# Designing a nanobody against a SiaC family protein

A helical isoleucine, met by several binder side chains at once, marks this site on a SiaC family regulatory phosphoprotein domain-containing protein from Bacteroidota. The structures and binding effects described here are computed rather than measured, so they may be mistaken.

Target, possibly a single domain of the protein: MENINRIEAADCPKINFDKKSKIFRITGNSYPENCETIYEPIKQFIENYNINENKMLNLEFQFNLINSTSIVYIAQIIMKIAELAQKGLQVSIKWIYDLNDEELLDLGKKLSSISNLPFEYVGIEEEK

Starting nanobody: EVQLVESGGGLVQAGGSLRLSCVASGIDFDLALMAWYRQPPGNERDWVATIFFTFPRYADSVKGRFTVSRDNAKNTLYLQMNSLEPEDTATYYCWDNENRIWGQGTLVTVSS

A model of the two together, with the target as the first chain:
């Protein structure tokens, strides 16, 4: 599997996959000029995920600011994960959001609805 | 104000086709999760299909026969219904998930 880890930047999220725990995390802002460089490697990672060797995948999404183009990519990724779940992969999805960000919570609910995957919603308090 | 207006219902023979439209106003349609539901006579409202961006999801009873789509330039949600069966007879409703608003419905009657 390709290394998809990425250090956080102002307009790009931190991306980390821990091979031991099978936890995939995306954290931070996502409004890059070129979403493809961020998200296409993740799409390929999911498309090539070997469910014969790996029986589970745990995902955590914690966005602060996310633009429409990034949302389309996240939707594509989640739909691909749903396909793997239909093939028997054990999937958990945690959607972490600022308690004051109703739009981000609503986004998580839309993604859960269209994928037919249950999300765990974790509200947190953030400064300002 | 948010409004959803369905159209395109009518009487059709079994095996036939019909296309429903739902025109939305007063919403951010591009980011909306939109759905079709139906209420057969004397029954509860059943989910039919959902679409977010270009990603659809369908109830098992309509997979392969119905296609949900959207035209963002016209703020319009569509439901193409093919291979209609008498069991598809219902009032069809458009649903905007974010605002939790229903349209008035359009009646589809499928005769055997």

Numbering runs sequentially along each chain, without an antibody scheme. The isoleucine is the target's Ile114, initially contacted by the binder's Thr50, Phe52 and Arg57, all in CDR2. The target's Lys110 meets CDR1 and forms a salt bridge with Glu98 of CDR3. Every mutation is made in the binder, on the running best.

## 1. F52V

Would the F52V variant be a stronger or a weaker candidate for binding?

Result: Weaker, the prediction suggests. Phe52 in CDR2 lies against the target's Leu107, Lys110, Leu111 and Ile114. With valine, no reliable pose emerges, probably because so short a side chain cannot fill this largely hydrophobic patch. Phe52 stays.

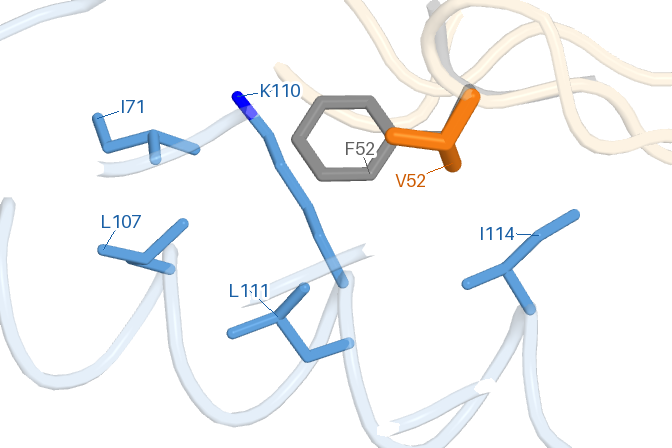
F52V laid onto the earlier pose near Leu107, Leu111 and Ile114, with the old side chain gray, the new one orange and target residues blue. Only one of the repeated predictions is pictured each time, with dashes for its possible hydrogen bonds; a bond that most other predictions lack is treated as absent in the text.

## 2. N97D

If N97D were the only difference from the running best, would predicted binding remain the same?

Result: No, it would increase. The mutation adds negative charge to CDR3, but neither asparagine nor aspartate touches the target consistently, so the contacts do not explain the gain. N97D is carried forward.

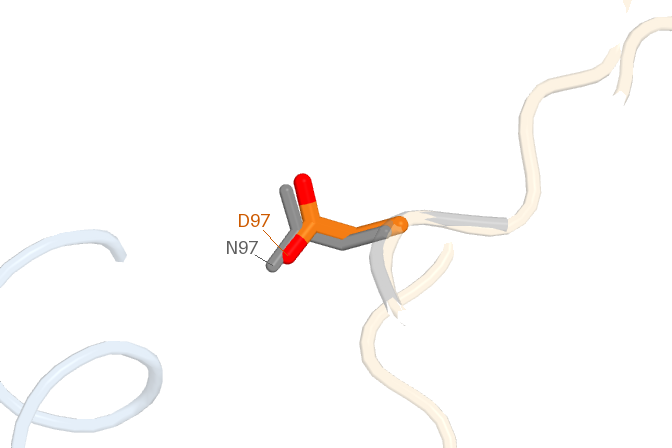
N97D, with no target residue close enough to be drawn.

## 3. L31N

Is the L31N variant better, worse or the same for binding?

Result: Better, by prediction. Leu31 in CDR1 hydrogen-bonds to the target's Lys110 through the backbone, whereas Asn31 bonds to the target's Ser68. A polar amide may suit this spot better than a hydrocarbon side chain. L31N is kept.

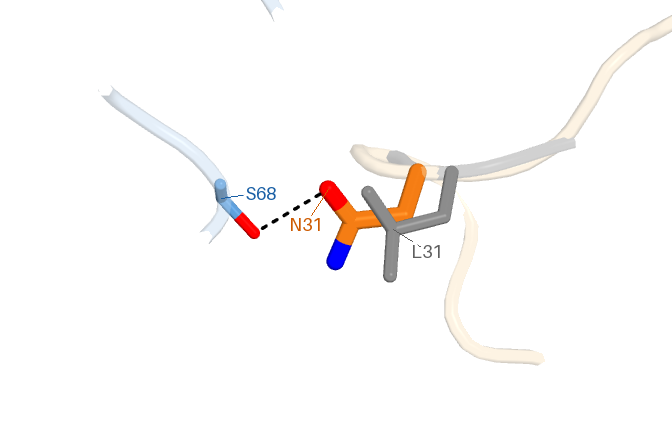
L31N beside the target's Ser68.

## 4. L33W and F53Q

Do L33W and F53Q reduce binding?

Result: Yes, they are predicted to reduce it. In CDR1, Trp33 reaches beyond the target's Lys110 to Leu111 and Ile114. In CDR2, Gln53 keeps the target's Val72 but loses Ile71.

The pose shifts: the binder's Phe52 trades Leu107 and Lys110 for Val72 and Ala75, and Phe55 gains Ile114 as Thr50 loses it. Tryptophan's bulk may displace CDR2, or polar glutamine may cover the helix poorly. Neither is kept.

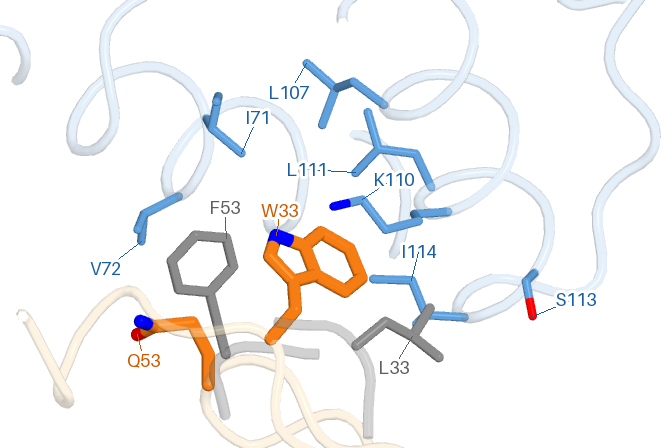
L33W and F53Q near the target's Ile71, Val72, Lys110 and Ile114.

## 5. M34L and F55V

With M34L and F55V, would you expect a stronger or weaker binder?

Result: Stronger, as modelled. Position 34 in CDR1 has no lasting target contact before or after. In CDR2, Phe55 spans the target's Ala75, Gln76 and Met79, while Val55 keeps only Ala75.

Meanwhile, the binder's Phe53 gains Ser68, and Arg57 gains Met79 and a hydrogen bond to the Ile114 backbone. The smaller residue may let its neighbours settle closer, though the two mutations' effects cannot be separated. Both are carried forward.

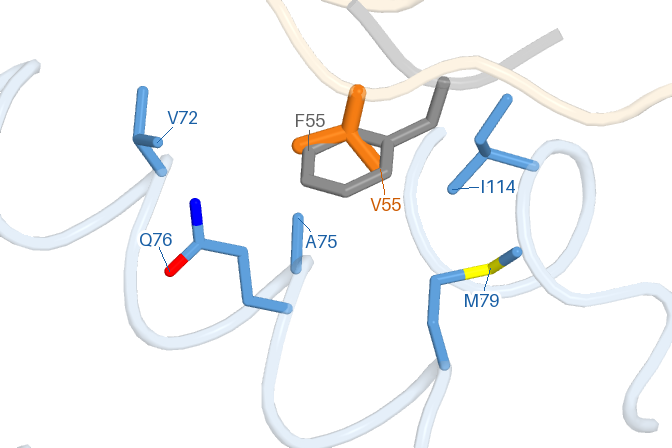
F55V beside the target's Ala75, Gln76 and Met79.

## 6. N31L and L33K

Is N31L with L33K expected to be affinity-enhancing, affinity-reducing or affinity-neutral?

Result: Strongly affinity-reducing, in the prediction. In the running best, Asn31 now makes a backbone hydrogen bond to the target's Lys110, and Leu33 rests against that lysine. The variant has no dependable pose. It undoes an earlier gain and puts a positive charge near Lys110, where repulsion is plausible. Both mutations are dropped.

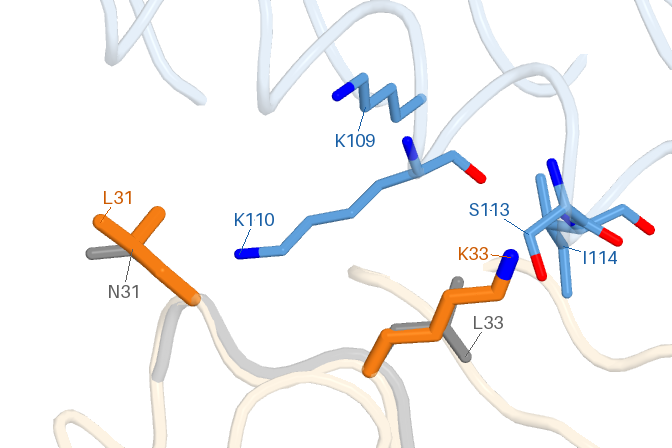
N31L and L33K laid onto the earlier pose near the target's Lys109 and Lys110.

## 7. T50F and F52M

Would T50F with F52M make a stronger or a weaker candidate?

Result: Much weaker, the prediction suggests. Thr50 touches the target's Ile114, and Phe52 now covers Ile71 as well as its original patch. The variant cannot be placed with confidence. A ring at 50 may crowd Ile114, while flexible methionine may be a poor substitute for the flat ring at 52. Neither is kept.

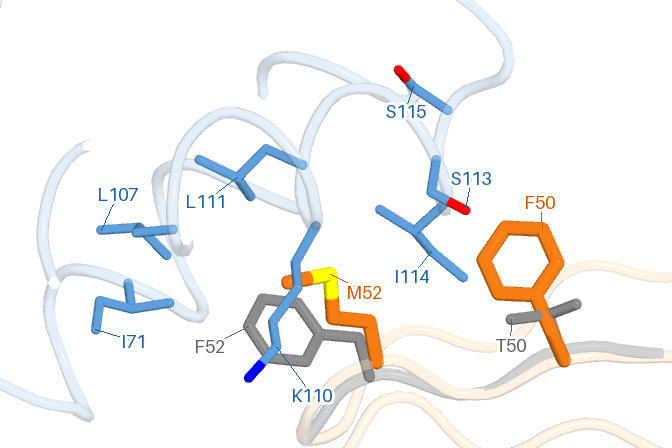
T50F and F52M laid onto the earlier pose near the target's Leu107, Leu111 and Ile114.

## 8. T50G and T54W

If T50G and T54W were the only differences, would predicted binding remain the same?

Result: No, it would fall sharply. In CDR2, Thr50 meets the target's Ile114 and Thr54 only grazes Val72. The variant's pose is uncertain. Glycine removes a side chain and may loosen CDR2, while tryptophan may be too large beside the helix. Both threonines stay.

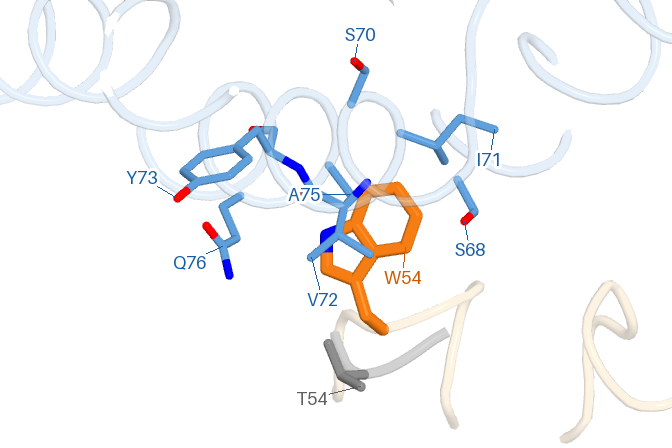
T54W laid onto the earlier pose near the target's Ile71, Val72 and Tyr73.

## 9. V55L

Is the V55L variant better, worse or the same for binding?

Result: Worse, by prediction. Leucine keeps valine's contact with the target's Ala75 and adds Gln76, but the binder's Arg57 loses Met79. As with the original phenylalanine, a longer side chain at 55 seems to come at arginine's expense. Val55 stays.

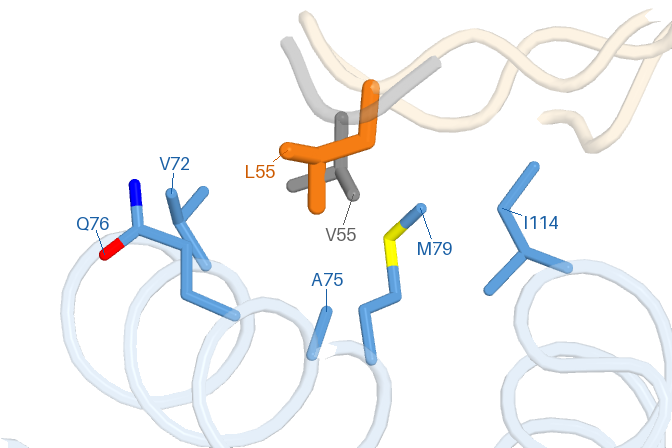
V55L beside the target's Ala75, Gln76 and Met79.

## 10. F53I and V55F

Do F53I and V55F reduce binding?

Result: Yes, in the model they do. Ile53 retains the target's Val72 but gives up Ser68 and Ile71, while Phe55 regains Gln76 and Met79. The binder's Phe52 loses Ile71, and Arg57 loses Met79 and its bond to the Ile114 backbone. Moving the ring from 53 to 55 appears to seat the loop less well. Both mutations are dropped.

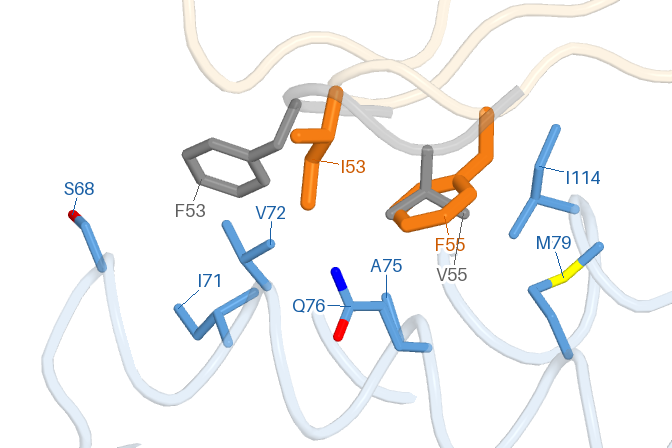
F53I and V55F along the target's Ile71, Val72, Ala75 and Met79.

## 11. P56E and R57K

With P56E and R57K, would you expect a stronger or weaker binder?

Result: Weaker, as modelled. Pro56 in CDR2 brushes the target's Met79 and Ile114, while Glu56 has no consistent contact. Arg57 lies against Met79, Ile114 and Asn116 and hydrogen-bonds to the backbone of Ser113 and Ile114. Lys57 merely touches Ile114.

The binder's Val55 also gains Ile114 as Phe52 loses it. Lysine preserves the charge but lacks arginine's broad hydrogen-bonding group, which may explain part of the decline. Neither is kept.

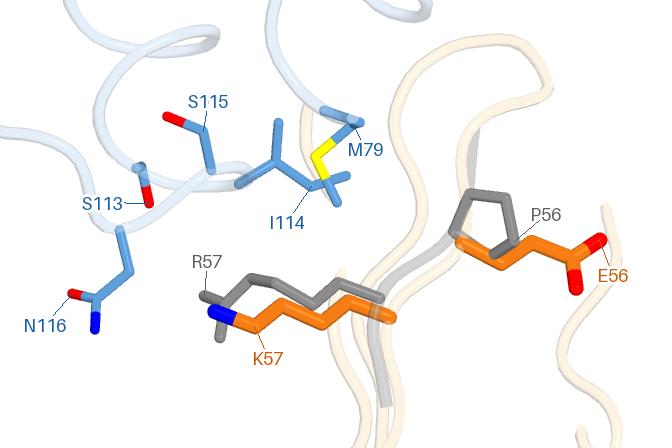
P56E and R57K near the target's Met79, Ser113, Ile114 and Asn116.

## 12. T54F and R57L

Is T54F with R57L expected to be affinity-enhancing, affinity-reducing or affinity-neutral?

Result: Strongly affinity-reducing, in the prediction. No trustworthy pose is found. Leucine's side chain cannot make Arg57's hydrogen bonds to the target backbone, and phenylalanine adds bulk where Thr54 only skims the target's Val72. Either could contribute, and both are dropped.

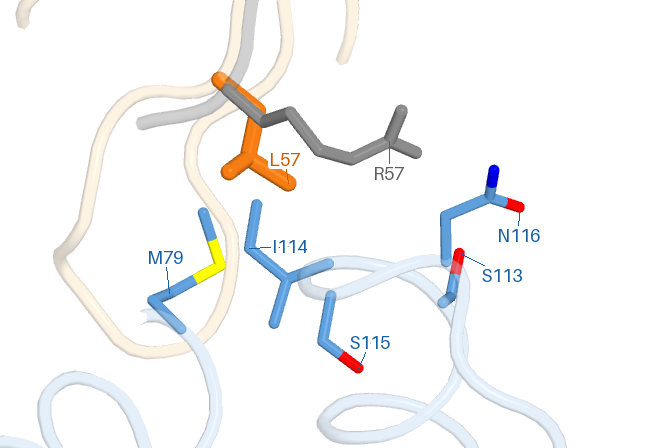
R57L laid onto the earlier pose near the target's Met79, Ser113 and Ile114.

## 13. L33V and P56T

Would L33V with P56T make a stronger or a weaker candidate?

Result: Stronger, the prediction suggests. Val33 keeps leucine's contact with the target's Lys110, and Thr56, like proline, brushes Met79 and Ile114. The gains are elsewhere: the binder's Val55 reaches Ile114, and Asp97 hydrogen-bonds to Ser113. Less bulk at 33 or a freer backbone at 56 may allow a closer fit. Both are carried forward.

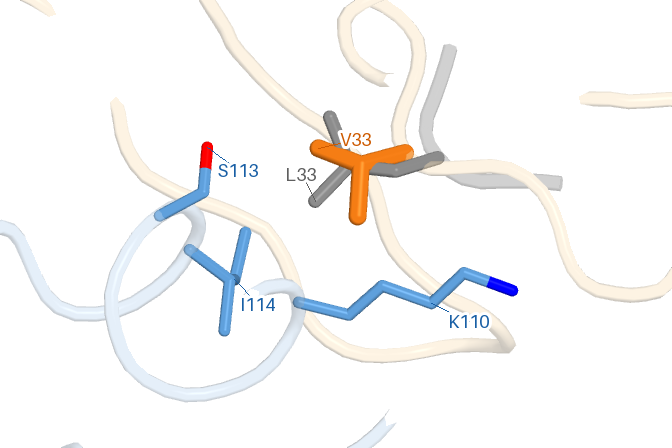
L33V near the target's Lys110, Ser113 and Ile114.

## 14. F53G and R57F

If F53G and R57F were the only differences, would predicted binding remain the same?

Result: No, it would drop steeply, with no convincing pose. Glycine removes the ring covering the target's Ser68, Ile71 and Val72, and phenylalanine cannot supply Arg57's bonds to the Ser113 and Ile114 backbone. Both ends of the interface probably suffer. Neither is kept.

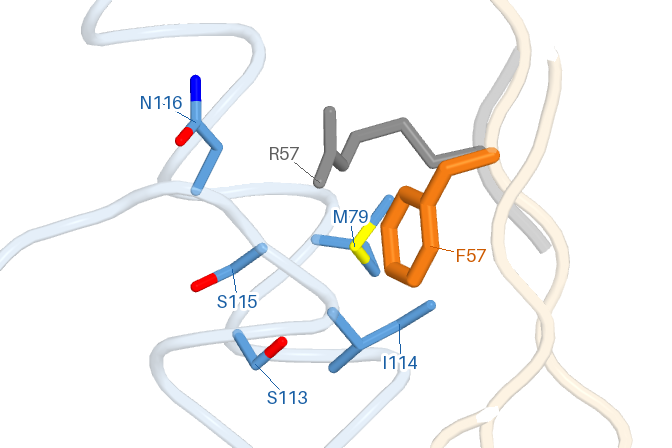
R57F laid onto the earlier pose near the target's Met79, Ile114 and Asn116.

## 15. T50S

Is the T50S variant better, worse or the same for binding?

Result: About the same, by prediction. Serine lacks threonine's methyl group, and contact with the target's Ile114 becomes faint. That methyl apparently contributes little. The running best retains Thr50.

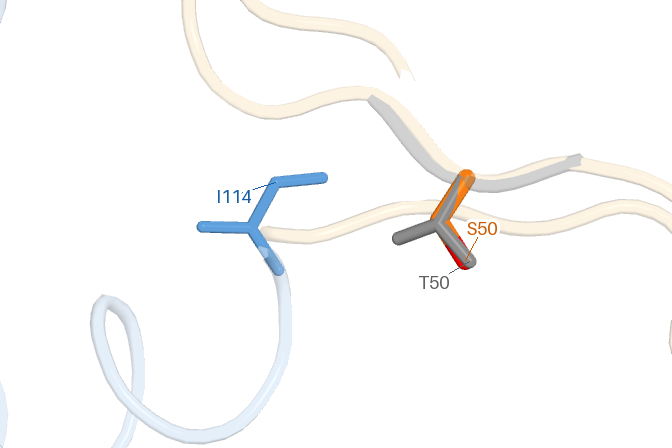
T50S beside the target's Ile114.

## 16. F53Y and D97L

Do F53Y and D97L reduce binding?

Result: Yes, a large reduction is predicted, and the pose is unresolved. Leucine cannot reproduce Asp97's hydrogen bond to the target's Ser113. Tyrosine adds a hydroxyl to the ring lying against the target's Ser68, Ile71 and Val72, where it may not fit. The cause could be either, and both are dropped.

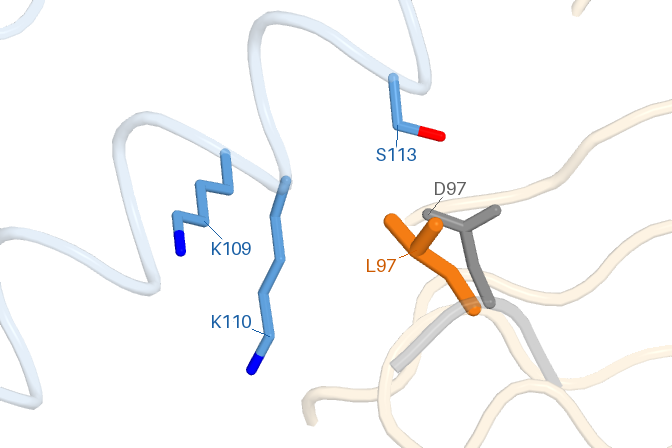
D97L laid onto the earlier pose near the target's Lys109, Lys110 and Ser113.

## 17. I51Y

With I51Y, would you expect a stronger or weaker binder?

Result: Far weaker, as modelled. Ile51 makes only glancing contact with the target's Ile114, yet tyrosine leaves no reliable pose. So slight a contact does not explain the loss; the larger ring may disturb the shape of CDR2 itself. Ile51 stays.

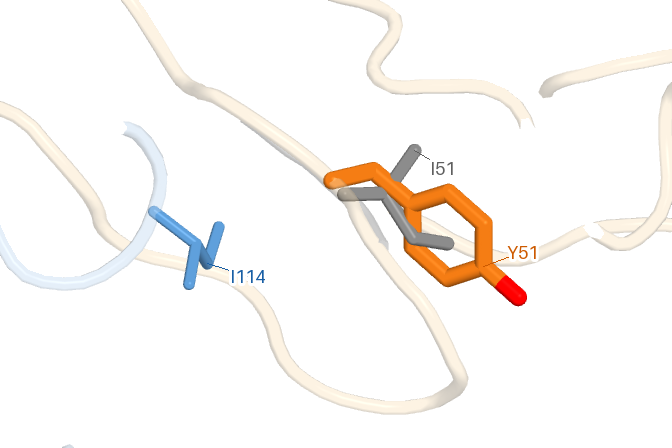
I51Y laid onto the earlier pose near the target's Ile114.

## 18. F53L and T54Y

Is F53L with T54Y expected to be affinity-enhancing, affinity-reducing or affinity-neutral?

Result: Affinity-reducing, in the prediction. Leu53 holds the target's Ile71 and Val72 but loses Ser68, while Tyr54 grazes Val72 just as threonine does. Coverage seems to shrink at 53 with nothing gained at 54. Neither is kept.

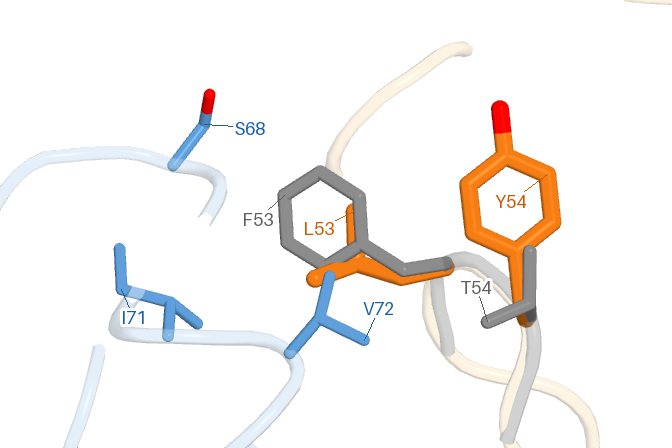
F53L and T54Y beside the target's Ser68, Ile71 and Val72.

## 19. V33I and V55Y

Would V33I with V55Y make a stronger or a weaker candidate?

Result: Much weaker, the prediction suggests. Val33 rests against the target's Lys110, and Val55 now fits against Ala75, Met79 and Ile114. With both enlarged, no pose is dependable. Crowding at 55 would agree with the V55L result, although isoleucine may contribute too. Both valines stay.

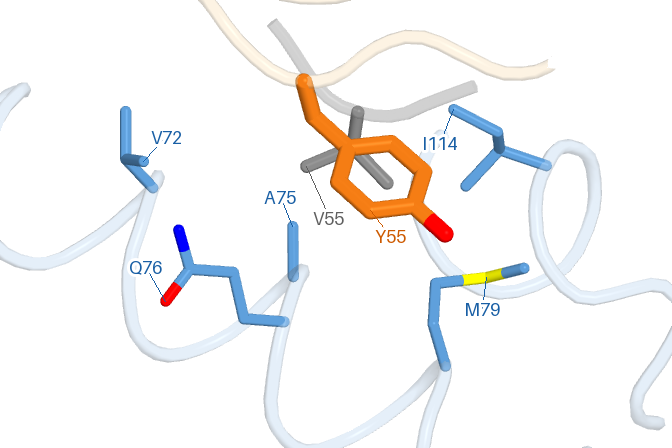
V55Y laid onto the earlier pose near the target's Ala75, Gln76, Met79 and Ile114.

## The final design

The best design is variant 13, carrying L31N, L33V, M34L, F55V, P56T and N97D. It is predicted to bind far better than the start, and its interface is modelled with confidence.

Final nanobody: EVQLVESGGGLVQAGGSLRLSCVASGIDFDNAVLAWYRQPPGNERDWVATIFFTVTRYADSVKGRFTVSRDNAKNTLYLQMNSLEPEDTATYYCWDDENRIWGQGTLVTVSS

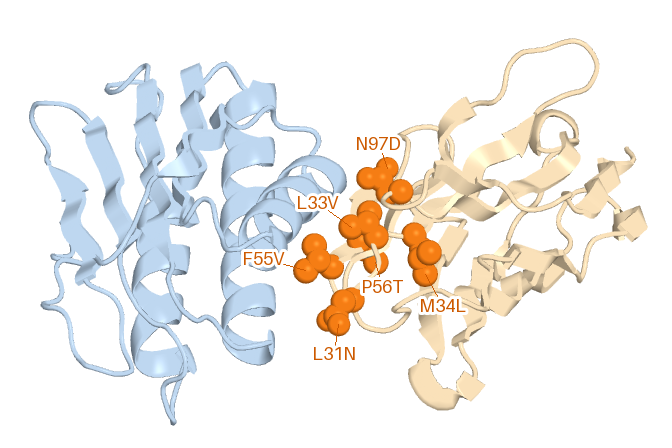
The final complex, with the target pale blue, the binder pale orange and side chains that differ from the start as orange spheres.

## What this target wants

The predictions favor an interface carried by CDR2. The binder's Phe52 covers the hydrophobic patch around the target's Leu107, Leu111 and Ile114, and Phe53 covers Ser68, Ile71 and Val72. Arg57 supplies both reach and hydrogen bonds to the backbone of Ser113 and Ile114. Every variant replacing one of these fares worse, though only position 52 is tested alone.

Around them, the predictions favor compact side chains: valine at binder positions 33 and 55, and threonine or serine at 50. Polar support comes from Asn31, from Asp97 bonding to the target's Ser113, and from Glu98 pairing with the target's Lys110. Glu98 also lies near the like-charged Asp106 of the target and is never varied.

The predictions argue against a longer side chain at 55 or tyrosine at 51. On the less direct evidence of paired mutations, they also discourage large rings at 33, 50 and 54, and positive charge beside the target's Lys110.